Engineer: The target is a NUDIX hydrolase from Brucellaceae: MAVFSKPVLKAMIYVTSPQGVLVFEEPASLHIGLQVPGGTIELGEDPLIAAGRELHEETGLTADKPLAFLGTIDFRLKEGDEEYTMRRYYYHAAFQGTYPESWEHHELHACDGSGPILFRLFWLPYESARQRLGHGMAELLHHIRL
The starting antibody Fv, numbered sequentially along each chain, is: VH: QVQLVQSGAEVKKPGSSVKVSCKASGGTFGNSVVSWVRQAPGQGLEWMGWIRPVSGRANYAQKFQGRVIITADESSNTAYMELNSLKSEDTAVYYCAKLSSYDYSSGTYTEIDGLDIWGQGTMVTVSS VL: DIVLTQTPLSLPVSLGDQASISCRSSQSLLHSDGKTYLHWYLQKPGQSPKLLIYKVSNRFSGVPDRFSGSGSGTDFTLKISRVEAEDLGVYFCSQLGDYSIITFGAGTKLELK

Analyst: All structures and binding outcomes here come from computation, not measurement.

Engineer: The first trial puts asparagine in place of VH Gly30, glutamate in place of VL Asp33 and valine in place of VL Tyr99. What happens?

Analyst: Computed binding goes down. Tyr99, in CDR-L3, lies against target Pro27 and Ala28, while the other two hardly reach the target. The variant has no reliable pose, so the cause is unclear.

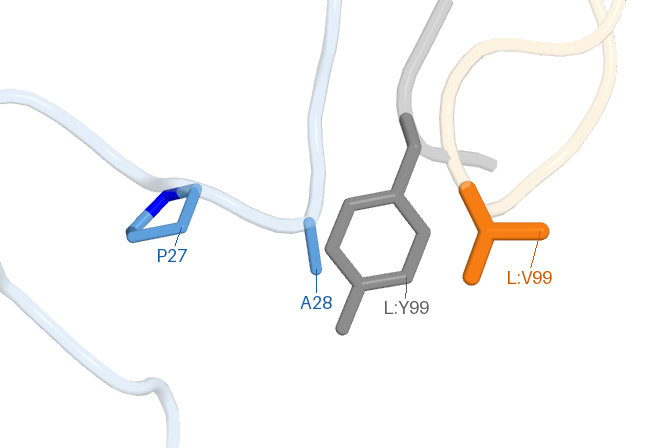
Valine in place of VL Tyr99 near target Pro27 and Ala28, with the old side chain gray, the new orange and the target blue. Throughout, dashed lines are the polar contacts of just the one model drawn; only those that persist from model to model count as bonds in the text.

Engineer: What about tyrosine in place of VH Thr28, asparagine in place of VH Arg52 and aspartate in place of VH Thr108?

Analyst: A large predicted loss. The parent's Arg52, in CDR-H2, forms a salt bridge with target Glu25, and Thr108, in CDR-H3, rests on target residues 76 to 78. No trustworthy pose shows which change matters.

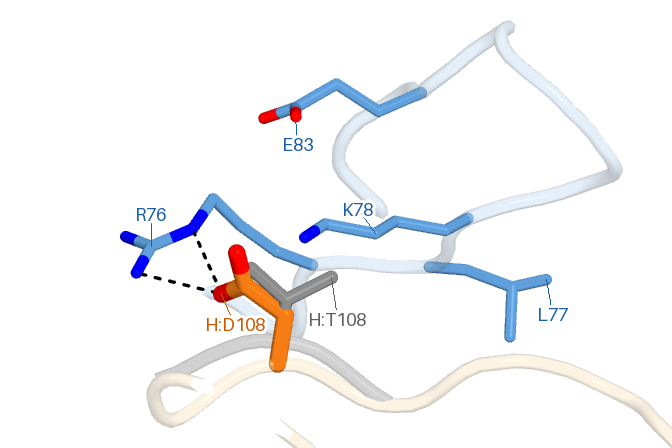
Aspartate in place of VH Thr108, with target Arg76, Leu77 and Lys78.

Engineer: And leucine in place of VH Tyr102, tyrosine in place of VL Leu96 and phenylalanine in place of VL Tyr99?

Analyst: That ranks far worse. Tyr102 meets target Leu77 and His135, and Leu96 meets target His31. A ring at 96 might crowd that histidine, but the pose is too uncertain to tell.

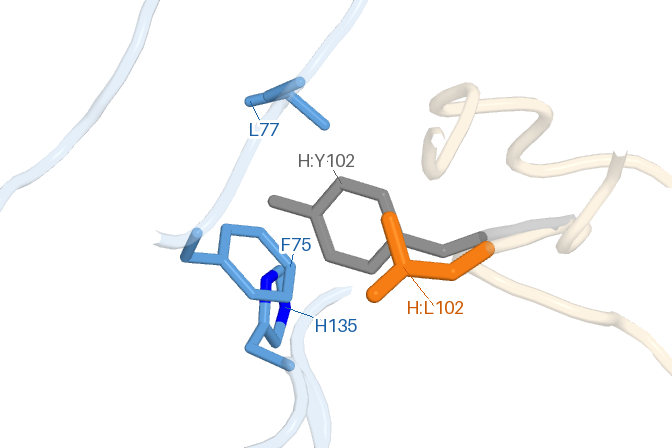
Leucine in place of VH Tyr102, with target Phe75, Leu77 and His135.

Engineer: What does glutamine in place of VH Ser101 do alone?

Analyst: Computed binding goes up. This CDR-H3 serine hydrogen-bonds to the backbone of target His31 and Ile32. Glutamine leans on target Ile32 and His135 and bonds to both His135 and the Gly33 backbone. Its extra length probably lets it bridge the two target loops. This becomes the parent.

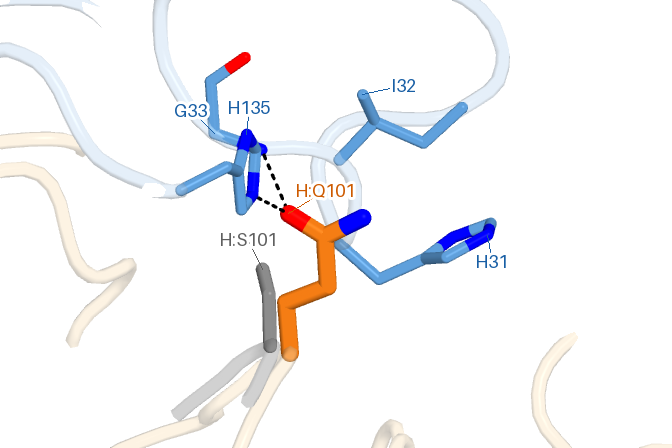
Glutamine in place of VH Ser101, with target His31, Ile32, Gly33 and His135.

Engineer: Next comes aspartate in place of VH Tyr102, leucine in place of VH Thr108 and phenylalanine in place of VL Tyr37.

Analyst: The set is expected to hurt. Leucine fits more closely against target residues 76 to 78, but aspartate gives up the tyrosine's contacts with target Phe75, Leu77 and His135, perhaps being too short. Phe37 only grazes target His31.

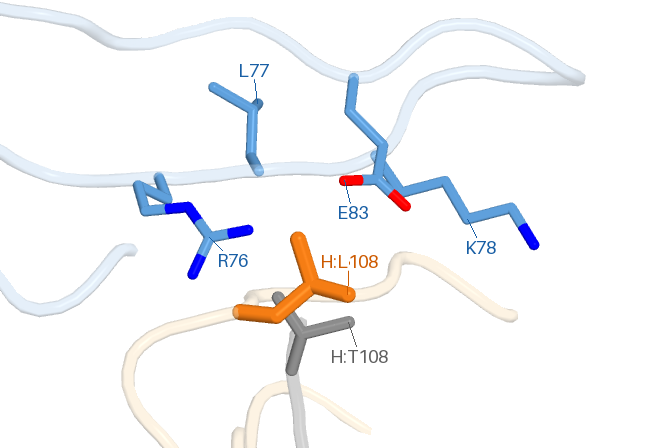
Leucine in place of VH Thr108, with target Arg76, Leu77, Lys78 and Glu83.

Engineer: How about leucine in place of VH Phe29, threonine in place of VH Asp113 and arginine in place of VL Tyr99?

Analyst: It underperforms in silico. Position 29 contributes little contact either way, and threonine still meets target His31. Arginine loses the tyrosine's backbone bond to target Ala28, and VL Lys35 loses its salt bridge to target Glu79. Either could contribute.

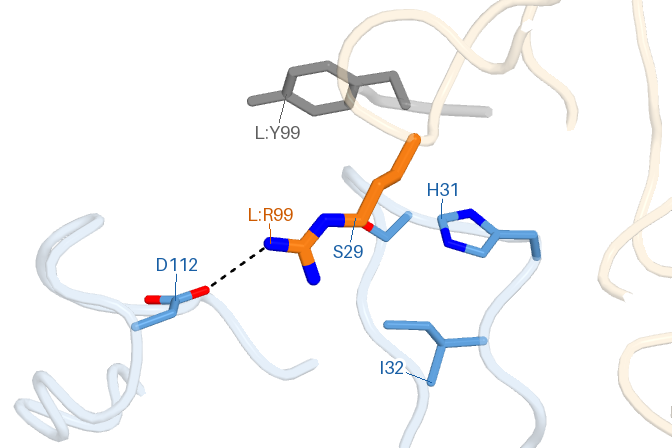
Arginine in place of VL Tyr99, the old binder overlaid on the new pose, with target Ser29, His31, Ile32 and Asp112.

Engineer: Take threonine in place of VH Arg57, asparagine in place of VH Asp113 and alanine in place of VH Gly114.

Analyst: A predicted gain, and all three carry forward. Arg57, in CDR-H2, sits near the like-charged target Arg120. Threonine removes that charge, hydrogen-bonds to target Glu25 and touches Leu30. Asn113 stays against target His31, and Ala114 has no lasting contact. Relieved repulsion is plausible, though no swap is isolated.

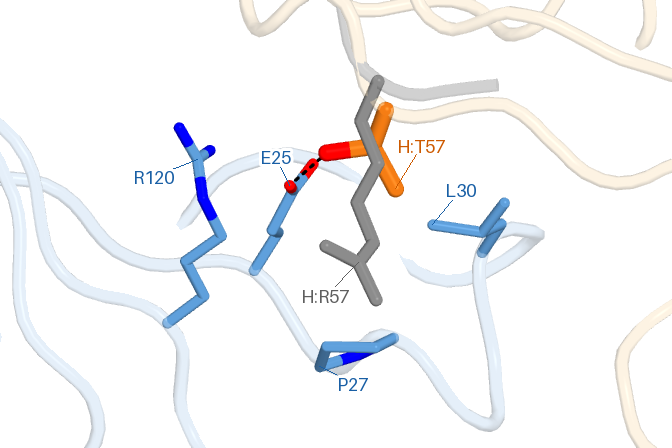
Threonine in place of VH Arg57, with target Glu25, Pro27, Leu30 and Arg120.

Engineer: What of phenylalanine in place of VH Ser55, phenylalanine in place of VH Tyr109 and arginine in place of VL Lys35?

Analyst: Computed binding drops sharply, leaving no dependable pose. Ser55 bonds to target Glu25 beside Phe122, which a phenylalanine side chain cannot do. Tyr109 pairs with the target strand at Arg76 and Lys78, and Lys35 with Glu79. The blame can't be divided.

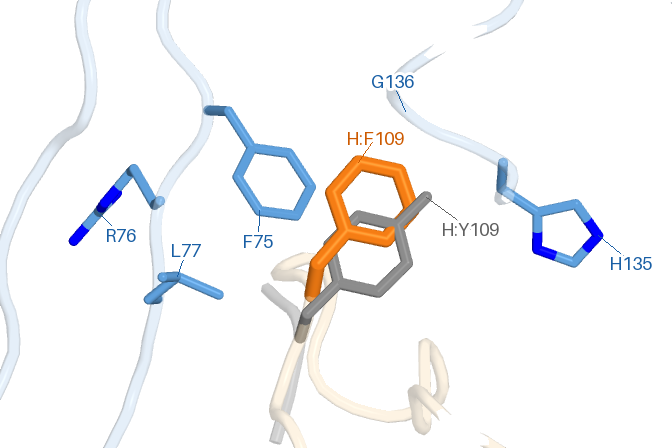
Phenylalanine in place of VH Tyr109, with target Phe75, Arg76, Leu77 and His135.

Engineer: Now glutamate in place of VH Tyr102, valine in place of VH Thr108 and asparagine in place of VL Tyr99?

Analyst: This outperforms the parent in silico and replaces it. Glutamate leaves target Phe75 and Leu77 but hydrogen-bonds to the backbone and side chain of His135, a reach the shorter aspartate may lack. Valine trades a bond to target Glu83 for contact with Arg76, and Asn99 only brushes target Ala28. The credit belongs to the set.

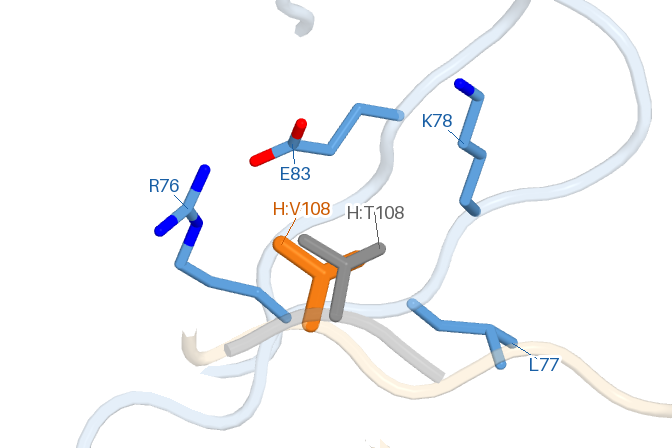
Valine in place of VH Thr108, with target Arg76, Leu77, Lys78 and Glu83.

Engineer: Suppose serine goes in place of VH Gly30, leucine in place of VH Arg52 and aspartate in place of VL Asn99.

Analyst: Computed binding holds about level, so the parent stays. Leucine loses the salt bridge to target Glu25 and the bonds to the Leu30 and Ile32 backbone, yet still covers Leu30 and Gly33. That cover, with a new bond from VH Asn31 to target Leu34, may compensate. Ser30 and Asp99 make no steady contact.

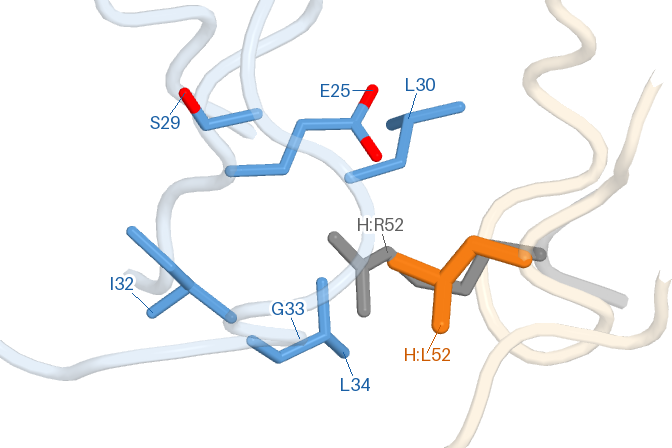
Leucine in place of VH Arg52, with target Glu25, Leu30, Ile32 and Gly33.

Engineer: And aspartate in place of VH Val54, lysine in place of VH Asn113 and tryptophan in place of VL Asn58?

Analyst: It ranks much worse. Val54, in CDR-H2, nestles against target Leu34, Leu124 and Arg132, a largely greasy patch where a charge may be costly. But Asn113 borders target His31, Asn58 skims Gly80, and no credible pose separates their effects.

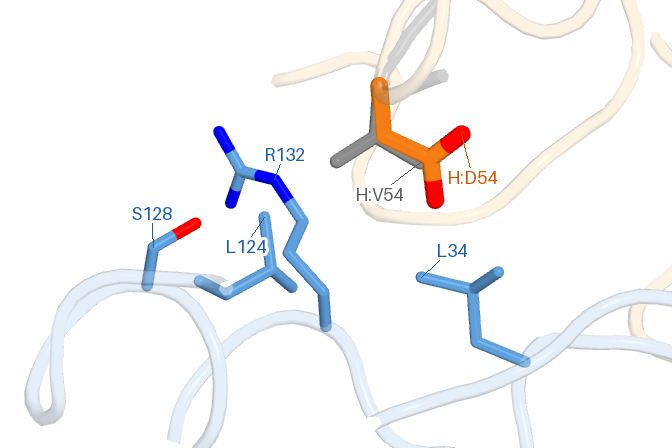
Aspartate in place of VH Val54, overlaid on the earlier design's pose, with target Leu34, Leu124 and Arg132.

Engineer: What about just glycine in place of VL Asn99?

Analyst: The ranking hardly moves, and the parent is kept. Asparagine scarcely touches target Ala28, while glycine makes a backbone bond to it. This parent apparently needs no side chain there.

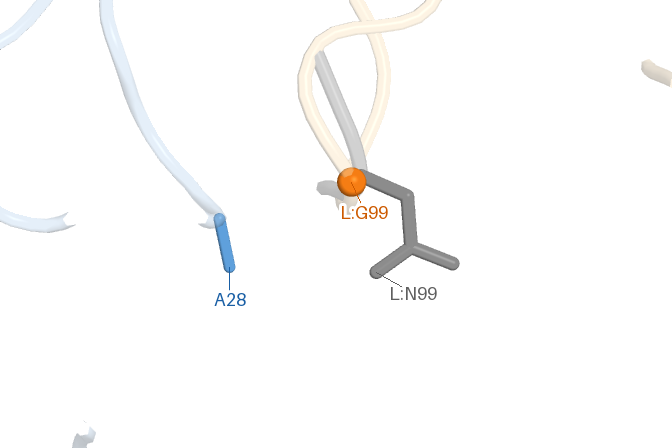
Glycine in place of VL Asn99, with target Ala28.

Engineer: Then histidine in place of VH Ser55, aspartate in place of VL Tyr37 and serine in place of VL Asp98?

Analyst: A predicted loss. Histidine keeps the contact with target Phe122 but drops the bond to Glu25, and Asp37 falls away from target His31. Ser98 gains a backbone bond to target Ser29, seemingly too little to make up for that.

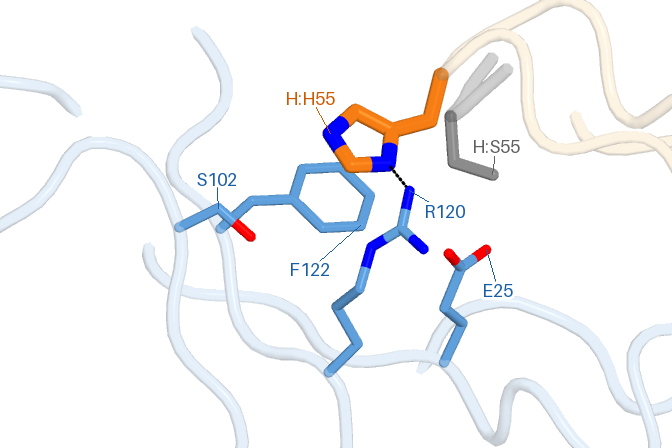
Histidine in place of VH Ser55, with target Glu25, Arg120 and Phe122.

Engineer: How do glutamate in place of VH Ser55, tryptophan in place of VH Tyr109 and glycine in place of VL Ser100 fare?

Analyst: They are expected to hurt badly. Glutamate gains a salt bridge to target Arg120 but sits near Glu25, where repulsion probably replaces serine's hydrogen bond. Tryptophan keeps the strand pairing but loses target His135. Glycine forfeits bonds to the backbone of target Ala28 and Leu30.

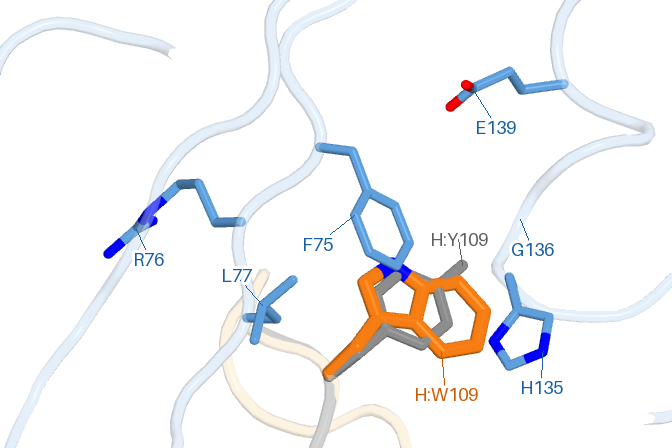
Tryptophan in place of VH Tyr109, with target Phe75, Arg76, His135 and Gly136.

Engineer: Consider isoleucine in place of VH Gly30, aspartate in place of VH Val54 and leucine in place of VL Tyr37.

Analyst: Computed binding goes down steeply. Ile30 reaches target Gln131 and Leu37 meets His31. Aspartate forms a salt bridge with target Arg132 but abandons Leu34 and Leu124, and VH Arg52 loses several contacts. Both trials with Asp54 suggest a need for nonpolar contact here, though neither isolates it.

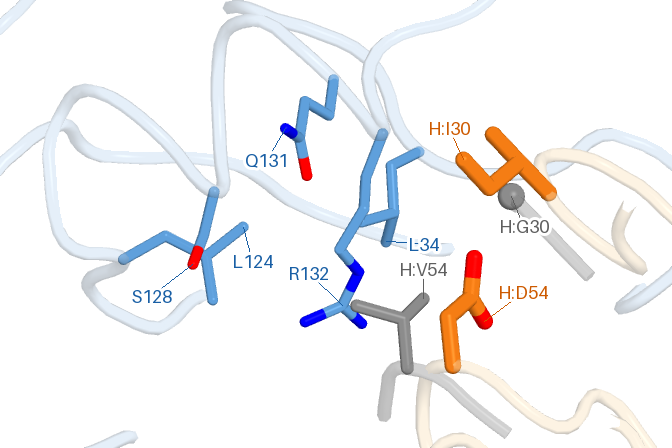
Aspartate in place of VH Val54 and isoleucine in place of VH Gly30, with target Leu34, Leu124, Gln131 and Arg132.

Engineer: And serine in place of VH Tyr109, by itself?

Analyst: Predicted binding is about unchanged, and the parent stands. Serine loses the ring's contacts with target His135 and Gly136 but still touches Phe75 and keeps the backbone bonds to Arg76 and Lys78. The main chain seems to matter more than the ring.

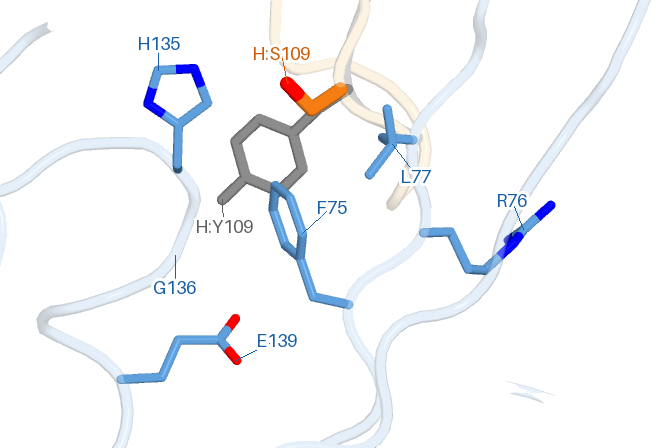
Serine in place of VH Tyr109, with target Phe75, Arg76, His135 and Gly136.

Engineer: What about isoleucine in place of VH Gly30, proline in place of VH Arg52 and phenylalanine in place of VL Ser100?

Analyst: That ranks worse, and the pose shifts. Ile30 meets target Gln131 and Arg132, and Phe100 trades hydrogen bonds for contact with Leu30 and His31. Proline, unlike leucine earlier, loses touch with the target, and VH Ser55 lets go too, suggesting a dislodged CDR-H2.

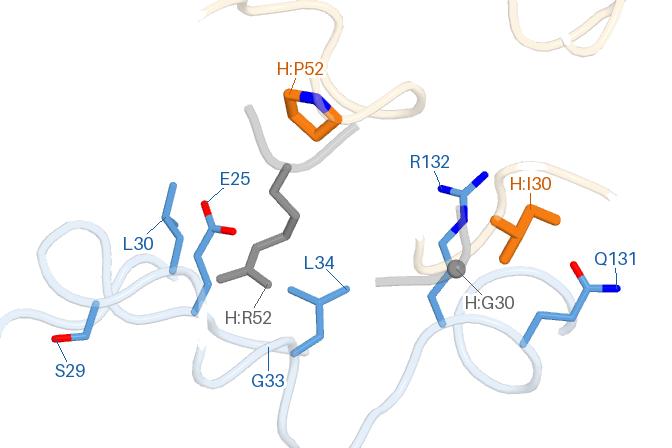
Proline in place of VH Arg52 and isoleucine in place of VH Gly30, with target Glu25, Leu30, Gln131 and Arg132.

Engineer: Which design is best overall?

Analyst: The parent from the ninth trial, carrying VH Thr57, Gln101, Glu102, Val108, Asn113 and Ala114 with VL Asn99. It ranks far better than the start and has a confidently predicted interface: VH: QVQLVQSGAEVKKPGSSVKVSCKASGGTFGNSVVSWVRQAPGQGLEWMGWIRPVSGTANYAQKFQGRVIITADESSNTAYMELNSLKSEDTAVYYCAKLSQEDYSSGVYTEINALDIWGQGTMVTVSS VL: DIVLTQTPLSLPVSLGDQASISCRSSQSLLHSDGKTYLHWYLQKPGQSPKLLIYKVSNRFSGVPDRFSGSGSGTDFTLKISRVEAEDLGVYFCSQLGDNSIITFGAGTKLELK

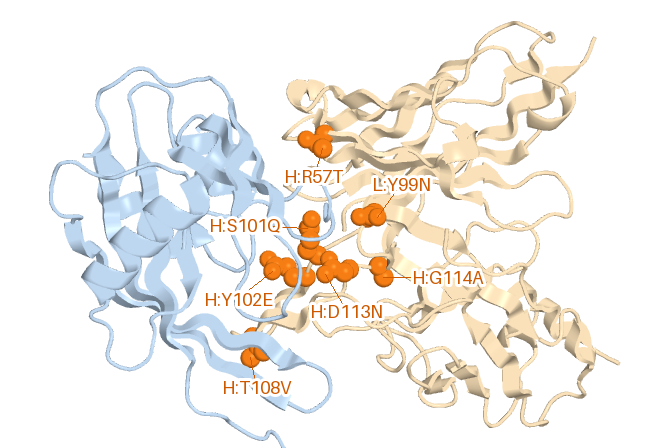
The final complex, target pale blue and binder pale orange, with side chains changed from the start as orange spheres.

Engineer: So what does this target want from a binder?

Analyst: In CDR-H2, the predictions favor small hydroxyl residues at VH 55 and 57 for target Glu25, nonpolar Val54 against the target's leucines, and a side chain at 52 that covers target Leu30 and Gly33. In CDR-H3, they favor longer polar residues at VH 101 and 102, by target Gly33 and His135, and backbone pairing at 109 with Val108 alongside. VL Ser100 holds the target's Ala28 to Leu30 loop, and VL Lys35 and Lys55 pair with target Glu79.

They lean against charge at VH 54, bulk or acid at VH 55, proline at VH 52 and arginine at VH 57. Those swaps all come in groups, so only the predicted gain from Gln101 and the tolerance at VH 109 and VL 99 rest on single swaps.